# Side-chain changes in a minibinder for the ATP synthase epsilon chain

The starting design was a 79-residue minibinder modelled against the ATP synthase epsilon chain from Fusobacteriota. All structures and binding effects described here were model predictions, and experiments might show otherwise.

Target sequence: MTNFNLEIVTPQKVILKEEATMVIARTIVGDIGILANHAPLVTELALGEMKIKHGDKEKDFFISGGFLEISKDKVLILADKAINAKDIDIEKEKEEKELYEAKLKKLSEDREIATTQQALKESLKKIELGSRRY

Starting binder sequence: MEKEGELRIRRITMKAPEEALRKVAEELEKLKNAKYPDAVIYEDGELLVITVPRRELAPFIRVIIRVVKERAERLEEEQ

Structure prediction before any mutation:
Amino acid sequence: MTNFNLEIVTPQKVILKEEATMVIARTIVGDIGILANHAPLVTELALGEMKIKHGDKEKDFFISGGFLEISKDKVLILADKAINAKDIDIEKEKEEKELYEAKLKKLSEDREIATTQQALKESLKKIELGSRRY
Amino acid sequence: MEKEGELRIRRITMKAPEEALRKVAEELEKLKNAKYPDAVIYEDGELLVITVPRRELAPFIRVIIRVVKERAERLEEEQ
Repeated sequence: MTNFNLEIVTPQKVILKEEATMVIARTIVGDIGILANHAPLVTELALGEMKIKHGDKEKDFFISGGFLEISKDKVLILADKAINAKDIDIEKEKEEKELYEAKLKKLSEDREIATTQQALKESLKKIELGSRRY
Repeated sequence: MEKEGELRIRRITMKAPEEALRKVAEELEKLKNAKYPDAVIYEDGELLVITVPRRELAPFIRVIIRVVKERAERLEEEQ
């Protein structure tokens, strides 16, 4: 299998730097499977899961607020939030979910509603990813 | 008169510590001034907002990724 370099960073730190054989990501225009020698691409990532494969090993990440650049033999991911699914604190995310749901019942301003809905979507996705068995 | 819809403006946002956003914003202003004068870039605390025509978005994303990656790597080396 042919490898490429994958890097995931946030504004605060480097999350991951390793070789991969495949990355499956959700973009704003649909899901994409990235292999070595993929054509150059720059796009915005959608909220969701990113799967990283290296041979028969697999990692799953929650990604929010992301951008993707494919160039040469390197794939770069910038995300506001990136967390390995196995590191998600499910109990905390369930508490956050309940708080956002309660907040939405009381909000009347469109901007606060949109922000809170986004936070709820993030918590729901984290619960889903953190609860999976591999 | 839906020509503005055809040129579709993209609003993208990035959340980061203010000092990181300031560096990103500086580099994006250079790109705006050099090639993309219609871009609008502003900071509000830990939020950076970029509004550009969709076809011009890729160069801005590349700069964002480059600057943030370089900063994150420098911070890791300082540990």

The binder lay against the target's strands, mainly through its second helix. From that helix, Ile61, Ile65 and Val68 covered a hydrophobic patch formed by target Val42, Phe67, Leu76 and Leu78. Around it, binder Arg62, Lys69 and Glu73 formed salt bridges with target Glu69, Glu7 and Lys17, respectively. The binder's first strand placed Arg10 against target Glu44 and Ile12 against target Phe67, and the following loop met target Pro11 and Gln12.

Each mutant was made from, and compared with, the best design up to that point, called the baseline.

## Met14Pro, Lys69Met and Leu75Gln

The predicted effect of Met14Pro, Lys69Met and Leu75Gln was strongly negative. The model could not place this mutant reliably on the target. Binder Lys69 had paired with target Glu7 while lying against Val9 and Leu76; methionine could offer the hydrophobic contact but not the charge. Binder Met14 and Leu75 had only grazed the target, although proline, lacking a backbone NH, may have disturbed the first strand.

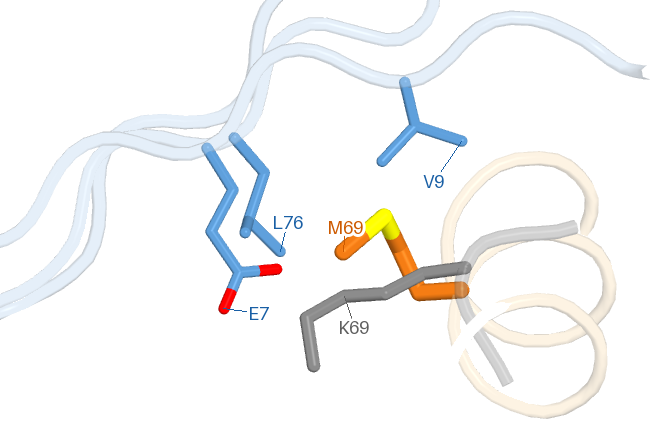
Lys69Met near target Glu7, Val9 and Leu76, with the old side chain gray, the new one orange and target residues blue. In every panel, a dashed line is a polar contact in that particular model; the text goes by what most predictions agree on, which may be fewer bonds.

## Lys15Arg, Ile65Ala and Arg71Tyr

Together, Lys15Arg, Ile65Ala and Arg71Tyr were predicted to diminish binding sharply. No dependable binding position emerged. Binder Ile65 had sat centrally on target Phe67, Leu76 and Leu78, where alanine would probably leave a gap. Tyrosine also replaced the arginine that had hydrogen-bonded to the backbone of target Pro11, whereas the change at binder position 15 preserved a peripheral positive charge.

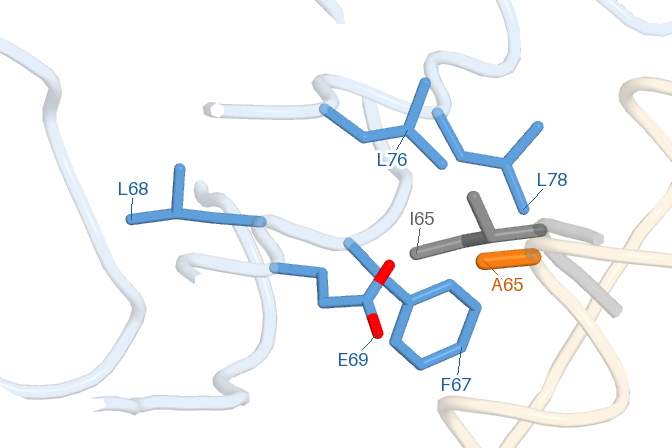
Ile65Ala with target Phe67, Leu68, Glu69, Leu76 and Leu78.

## Met14Leu, Lys15Arg and Val68Thr

The mutant carrying Met14Leu, Lys15Arg and Val68Thr was expected to be a weaker binder. Its new contacts did not explain this: binder Leu14 reached target Phe67, Arg15 formed a salt bridge with target Asp80, and Thr68 touched target Pro11 as well as Leu78. One possible cost was burying the threonine hydroxyl on a nonpolar surface where valine had presented a methyl group.

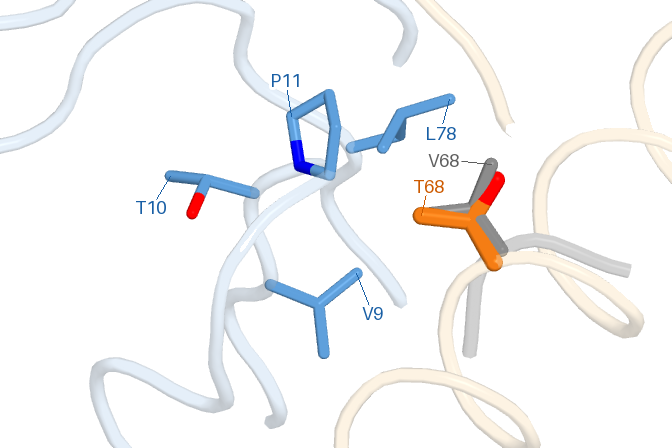
Val68Thr with target Val9, Thr10, Pro11 and Leu78.

## Ile12Val and Arg62Leu

Combining Ile12Val with Arg62Leu was computed to be highly unfavorable. The mutant's placement became uncertain. Binder Arg62 had both rested on target Val42 and paired with target Glu69, and leucine could not supply that salt bridge. Valine at binder position 12 offered one less carbon to target Phe67, so either change could have contributed.

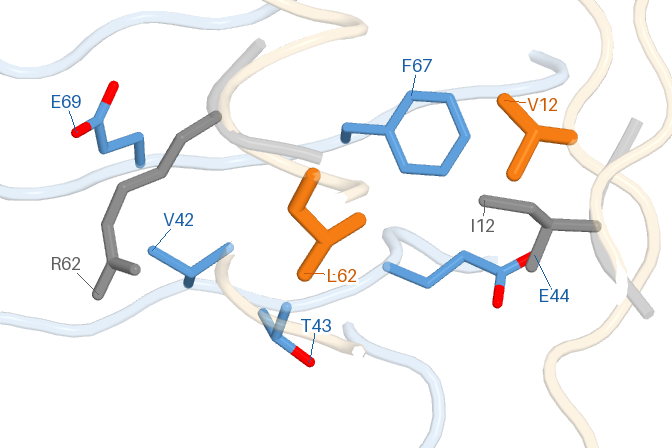
Arg62Leu and Ile12Val, overlaid on the baseline pose, with target Val42, Thr43, Glu44, Phe67 and Glu69.

## Ala16Ser and Lys69Leu

Ala16Ser with Lys69Leu was predicted to be very harmful. The model found no convincing complex. Serine added a polar group to the binder loop where alanine had touched target Pro11. Leucine, like methionine earlier, removed the charge facing target Glu7, suggesting that hydrophobic contact alone was insufficient at binder position 69.

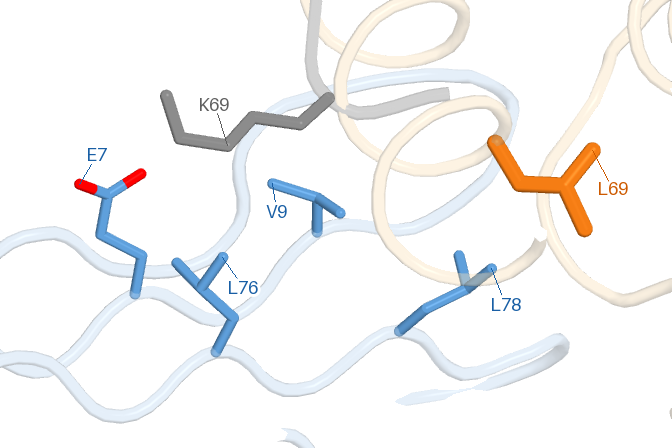
Lys69Leu, overlaid on the baseline pose, with target Glu7, Val9, Leu76 and Leu78.

## Ile12Trp, Arg62Ser and Val68Ser

With Ile12Trp, Arg62Ser and Val68Ser, the design was expected to be a much weaker binder. It had no well-defined position on the target. The two serines gave up the side chains that had paired with target Glu69 and covered target Val42 and Leu78. Tryptophan may also have been too bulky for the space beside target Phe67.

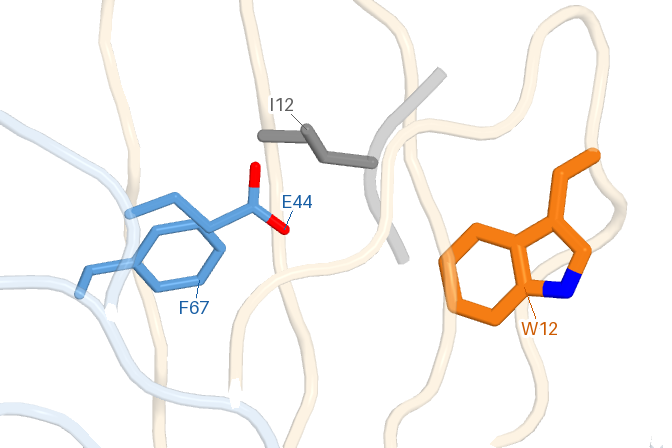
Ile12Trp, overlaid on the baseline pose, with target Glu44 and Phe67.

## Lys15Arg and Lys69Arg

Lys15Arg and Lys69Arg together were predicted to boost binding, and this mutant became the baseline. Binder Arg69 kept the salt bridge with target Glu7 and the contact with Leu76, though it no longer rested on Val9 and remained near the like-charged target Lys74. Where binder Lys15 had only brushed the target, Arg15 made a backbone hydrogen bond with target Asp80. Binder Ile12 also gained contact with target Glu44. Both changes conserved charge, and arginine's longer reach may have suited these acidic surroundings.

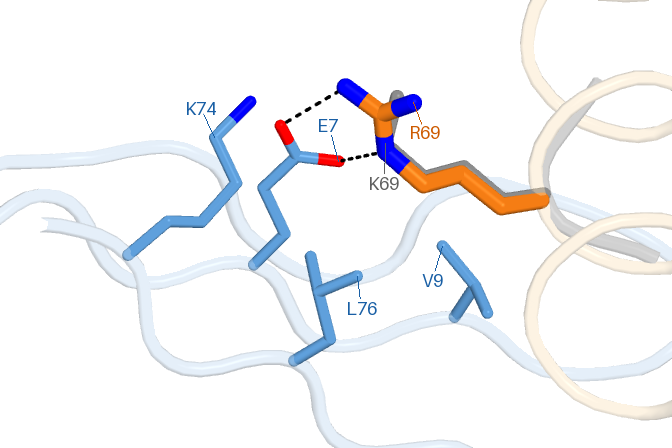
Lys69Arg with target Glu7, Val9, Lys74 and Leu76.

## Ile12Lys, Val68Tyr and Glu76Ile

For Ile12Lys, Val68Tyr and Glu76Ile, the predicted effect was severely negative. No reliable complex was obtained. Lysine brought a charge beside target Phe67, which nearby target Glu44 may not have offset. Tyrosine probably crowded the space over target Leu78 that valine had filled, and isoleucine replaced a polar helix residue lying on target Val14.

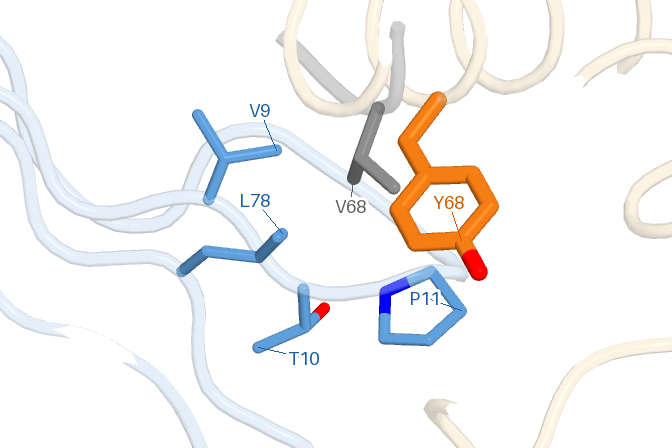
Val68Tyr with target Val9, Thr10, Pro11 and Leu78.

## Met14His and Glu76Val

The pair Met14His and Glu76Val was computed to be strongly unfavorable. The binder's position was again unresolved. In this baseline, binder Met14 lay on target Pro11, which a rigid, polar histidine might cover less well. Valine seemed a chemical match for target Val14, but, like isoleucine, it is branched at the beta carbon and may have suited the binder helix poorly.

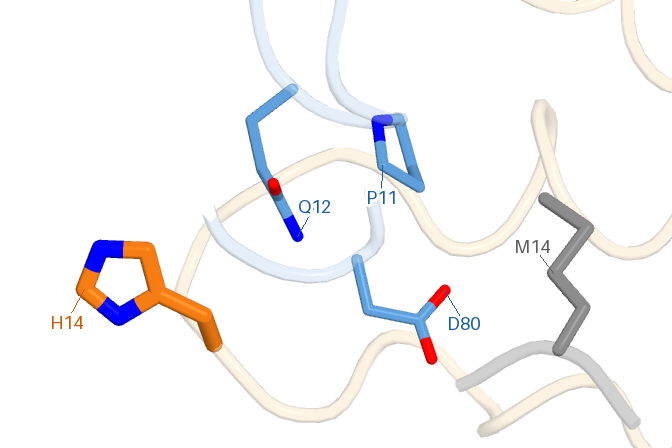
Met14His, overlaid on the baseline pose, with target Pro11, Gln12 and Asp80.

## Ala16Asp and Glu73Asp

Ala16Asp and Glu73Asp were predicted to diminish binding greatly. The model could not settle on a bound arrangement. The first change put a charge where alanine had met the nonpolar ring of target Pro11. The second kept its charge but shortened the side chain, perhaps taking it out of reach of target Lys17.

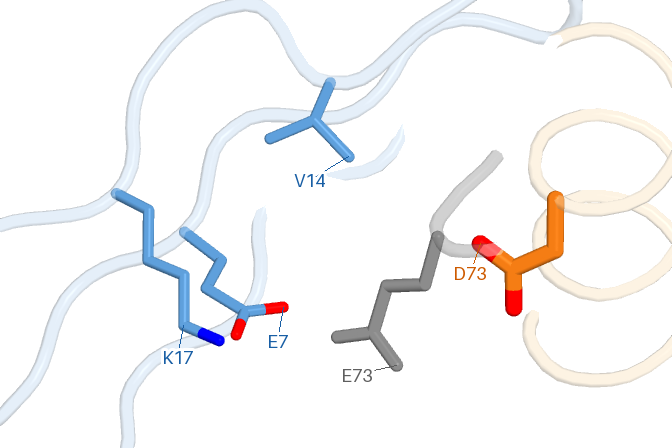
Glu73Asp with target Glu7, Val14 and Lys17.

## Ile12Leu and Glu76Gln

The combination of Ile12Leu and Glu76Gln was predicted to be helpful, and both changes entered the baseline. Binder Leu12 still touched target Glu44 and Phe67, and Gln76 still lay on target Val14. The only new feature, binder Arg69 nearing the like-charged target Lys17, did not account for the gain. Each replacement preserved size, so a subtle improvement in fit, or the removal of a negative charge, may have been responsible.

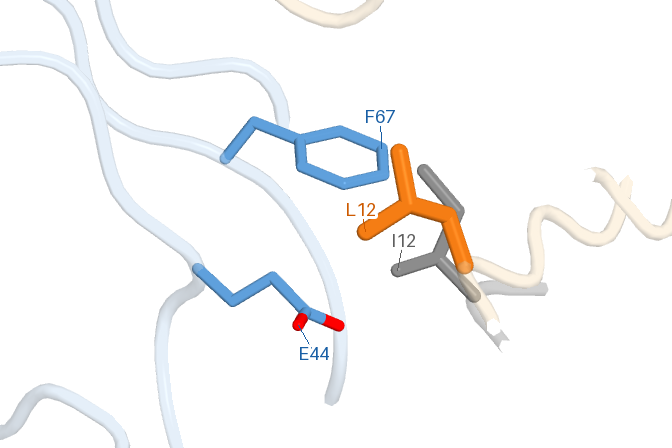
Ile12Leu with target Glu44 and Phe67.

## Arg15Ile, Pro17Thr and Glu73Asn

Introducing Arg15Ile, Pro17Thr and Glu73Asn was computed to be very unfavorable. Binder Asn73 lost the salt bridge with target Lys17, and Thr17 did not maintain proline's contact with target Gln12. Binder Ile15 lay against target Asp80 and Lys81, a charged surface for a nonpolar residue, while Leu12 shifted from target Glu44 toward Gly65 and Asp80. Relieving the repulsion between binder Glu73 and target Glu7 apparently did not compensate.

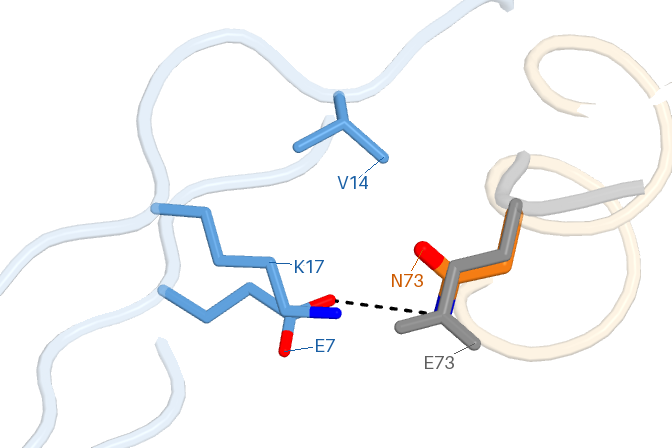
Glu73Asn with target Glu7, Val14 and Lys17.

## Thr13Leu and Asp38Glu

The Thr13Leu and Asp38Glu mutant was expected to be a far weaker binder. The contacts offered no explanation. Binder position 13 only skimmed target Phe67 before and after, and position 38, in a loop, stayed off the interface. An effect on the binder's own fold was possible, since threonine favors strands more than leucine does.

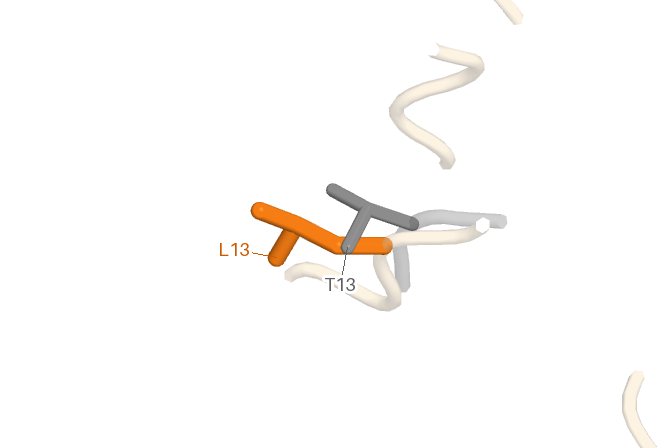
Thr13Leu, with no target residue close enough to be drawn.

## Met14Leu, Tyr42Arg and Ile65Met

The predicted effect of Met14Leu, Tyr42Arg and Ile65Met was positive, and all three were carried into the baseline. Binder Met65 retained isoleucine's contacts with target Phe67, Leu76 and Leu78 and extended to Leu68, Glu69 and Ile77. Binder Leu14 stayed on target Pro11, Arg15 settled against target Asp80, and position 42 remained away from the target. Binder Ala58, Ile61 and Ile64 lost contact with target Val42, Thr43 and Phe67, respectively. Fuller coverage of the central patch by the long, flexible methionine was a plausible source of the gain, though it was not tested alone.

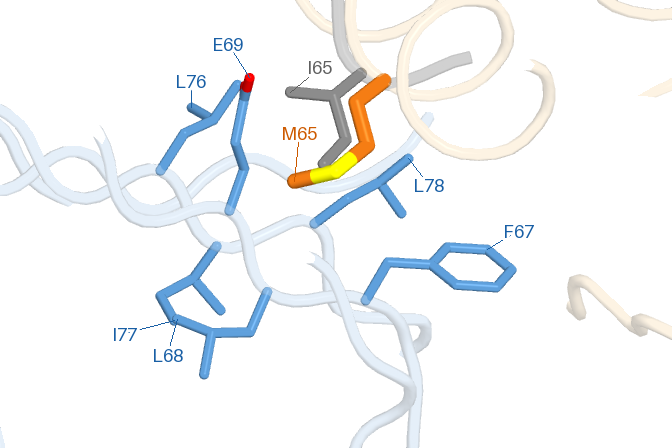
Ile65Met with target Phe67, Leu68, Glu69, Leu76, Ile77 and Leu78.

## Arg11Glu and Ala20Ile

Arg11Glu together with Ala20Ile was predicted to be highly harmful. Glutamate placed a negative charge near target Glu44, though the contact remained marginal. Ile20, in the binder's first helix, touched target Pro11 as alanine had, but binder Leu14, Arg15 and Pro17 lost their packing against target Pro11, Asp80 and Gln12. The larger side chain may have wedged this region away, outweighing the contacts regained by binder Ala58 and Ile61.

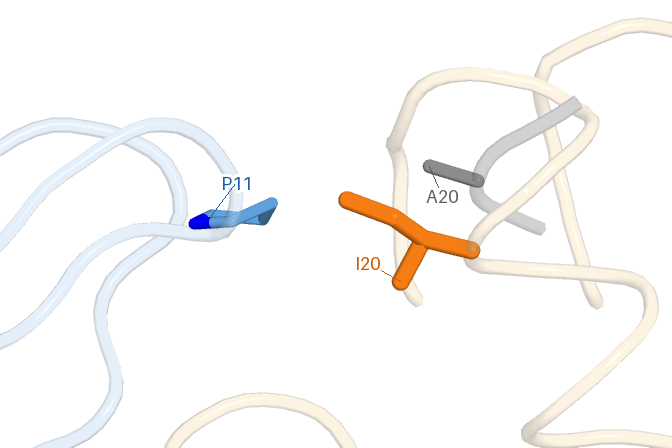
Ala20Ile with target Pro11, showing the old binder overlaid on the new pose.

## Arg15Ser, Met65Val and Arg69His

Arg15Ser, Met65Val and Arg69His were jointly predicted to diminish binding substantially. Binder Ser15 lost the hydrogen bond with target Asp80, and Val65 reached only target Leu76 and Leu78. Binder His69 touched target Val9 and Leu76 but made a hydrogen bond with Glu7 in place of the salt bridge. Binder Arg62 also lost its salt bridge with target Glu69. The shorter side chains probably weakened both the center and the rim, although binder Ile64 returned to target Phe67.

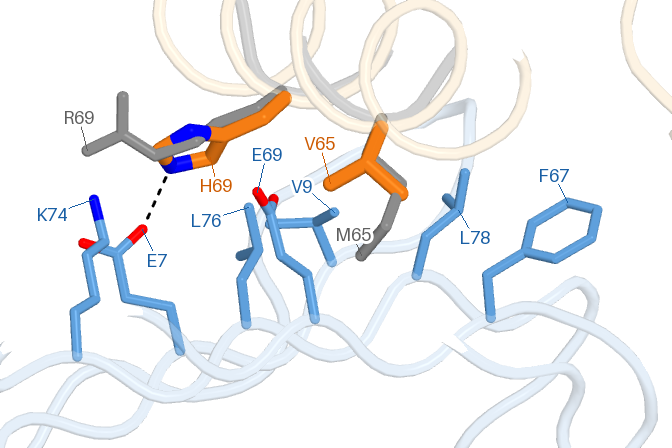
Met65Val and Arg69His with target Glu7, Val9, Phe67, Glu69, Lys74, Leu76 and Leu78.

## The final design

The best design combined Ile12Leu, Met14Leu, Lys15Arg, Tyr42Arg, Ile65Met, Lys69Arg and Glu76Gln. It was expected to be a much stronger binder than the starting design, and its interface was modelled with confidence.

Final binder sequence: MEKEGELRIRRLTLRAPEEALRKVAEELEKLKNAKYPDAVIREDGELLVITVPRRELAPFIRVIMRVVRERAERLQEEQ

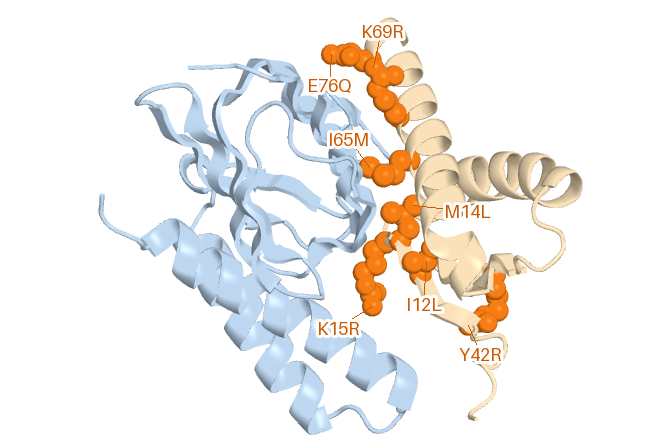
The final complex, with the target pale blue, the binder pale orange and side chains that differ from the start as orange spheres.

## What the predictions favored on this target

Because every mutant carried several changes, preferences at single positions remained inferences. The predictions favored well-fitted aliphatic coverage of the patch around target Phe67, Leu76 and Leu78: a long methionine at binder position 65, supported by Leu12, Ile61 and Val68. Around target Pro11, they favored nonpolar Leu14 and Pro17 and small Ala16 and Ala20, with binder Arg71 bonding to the target backbone.

At the rim, the favored binder residues were long and charged: Arg62 for target Glu69, Arg69 for target Glu7, Arg15 beside target Asp80, and Glu73 for target Lys17. Glutamine suited binder position 76, over target Val14.

The predictions argued against shortening or neutralizing those charged binder residues, shrinking position 65, placing polar or bulky groups at 12 and 68, enlarging 16 or 20, and using beta-branched residues at 76. They also counseled caution in the binder's first strand, where even changes with little target contact appeared in mutants computed to bind far more weakly.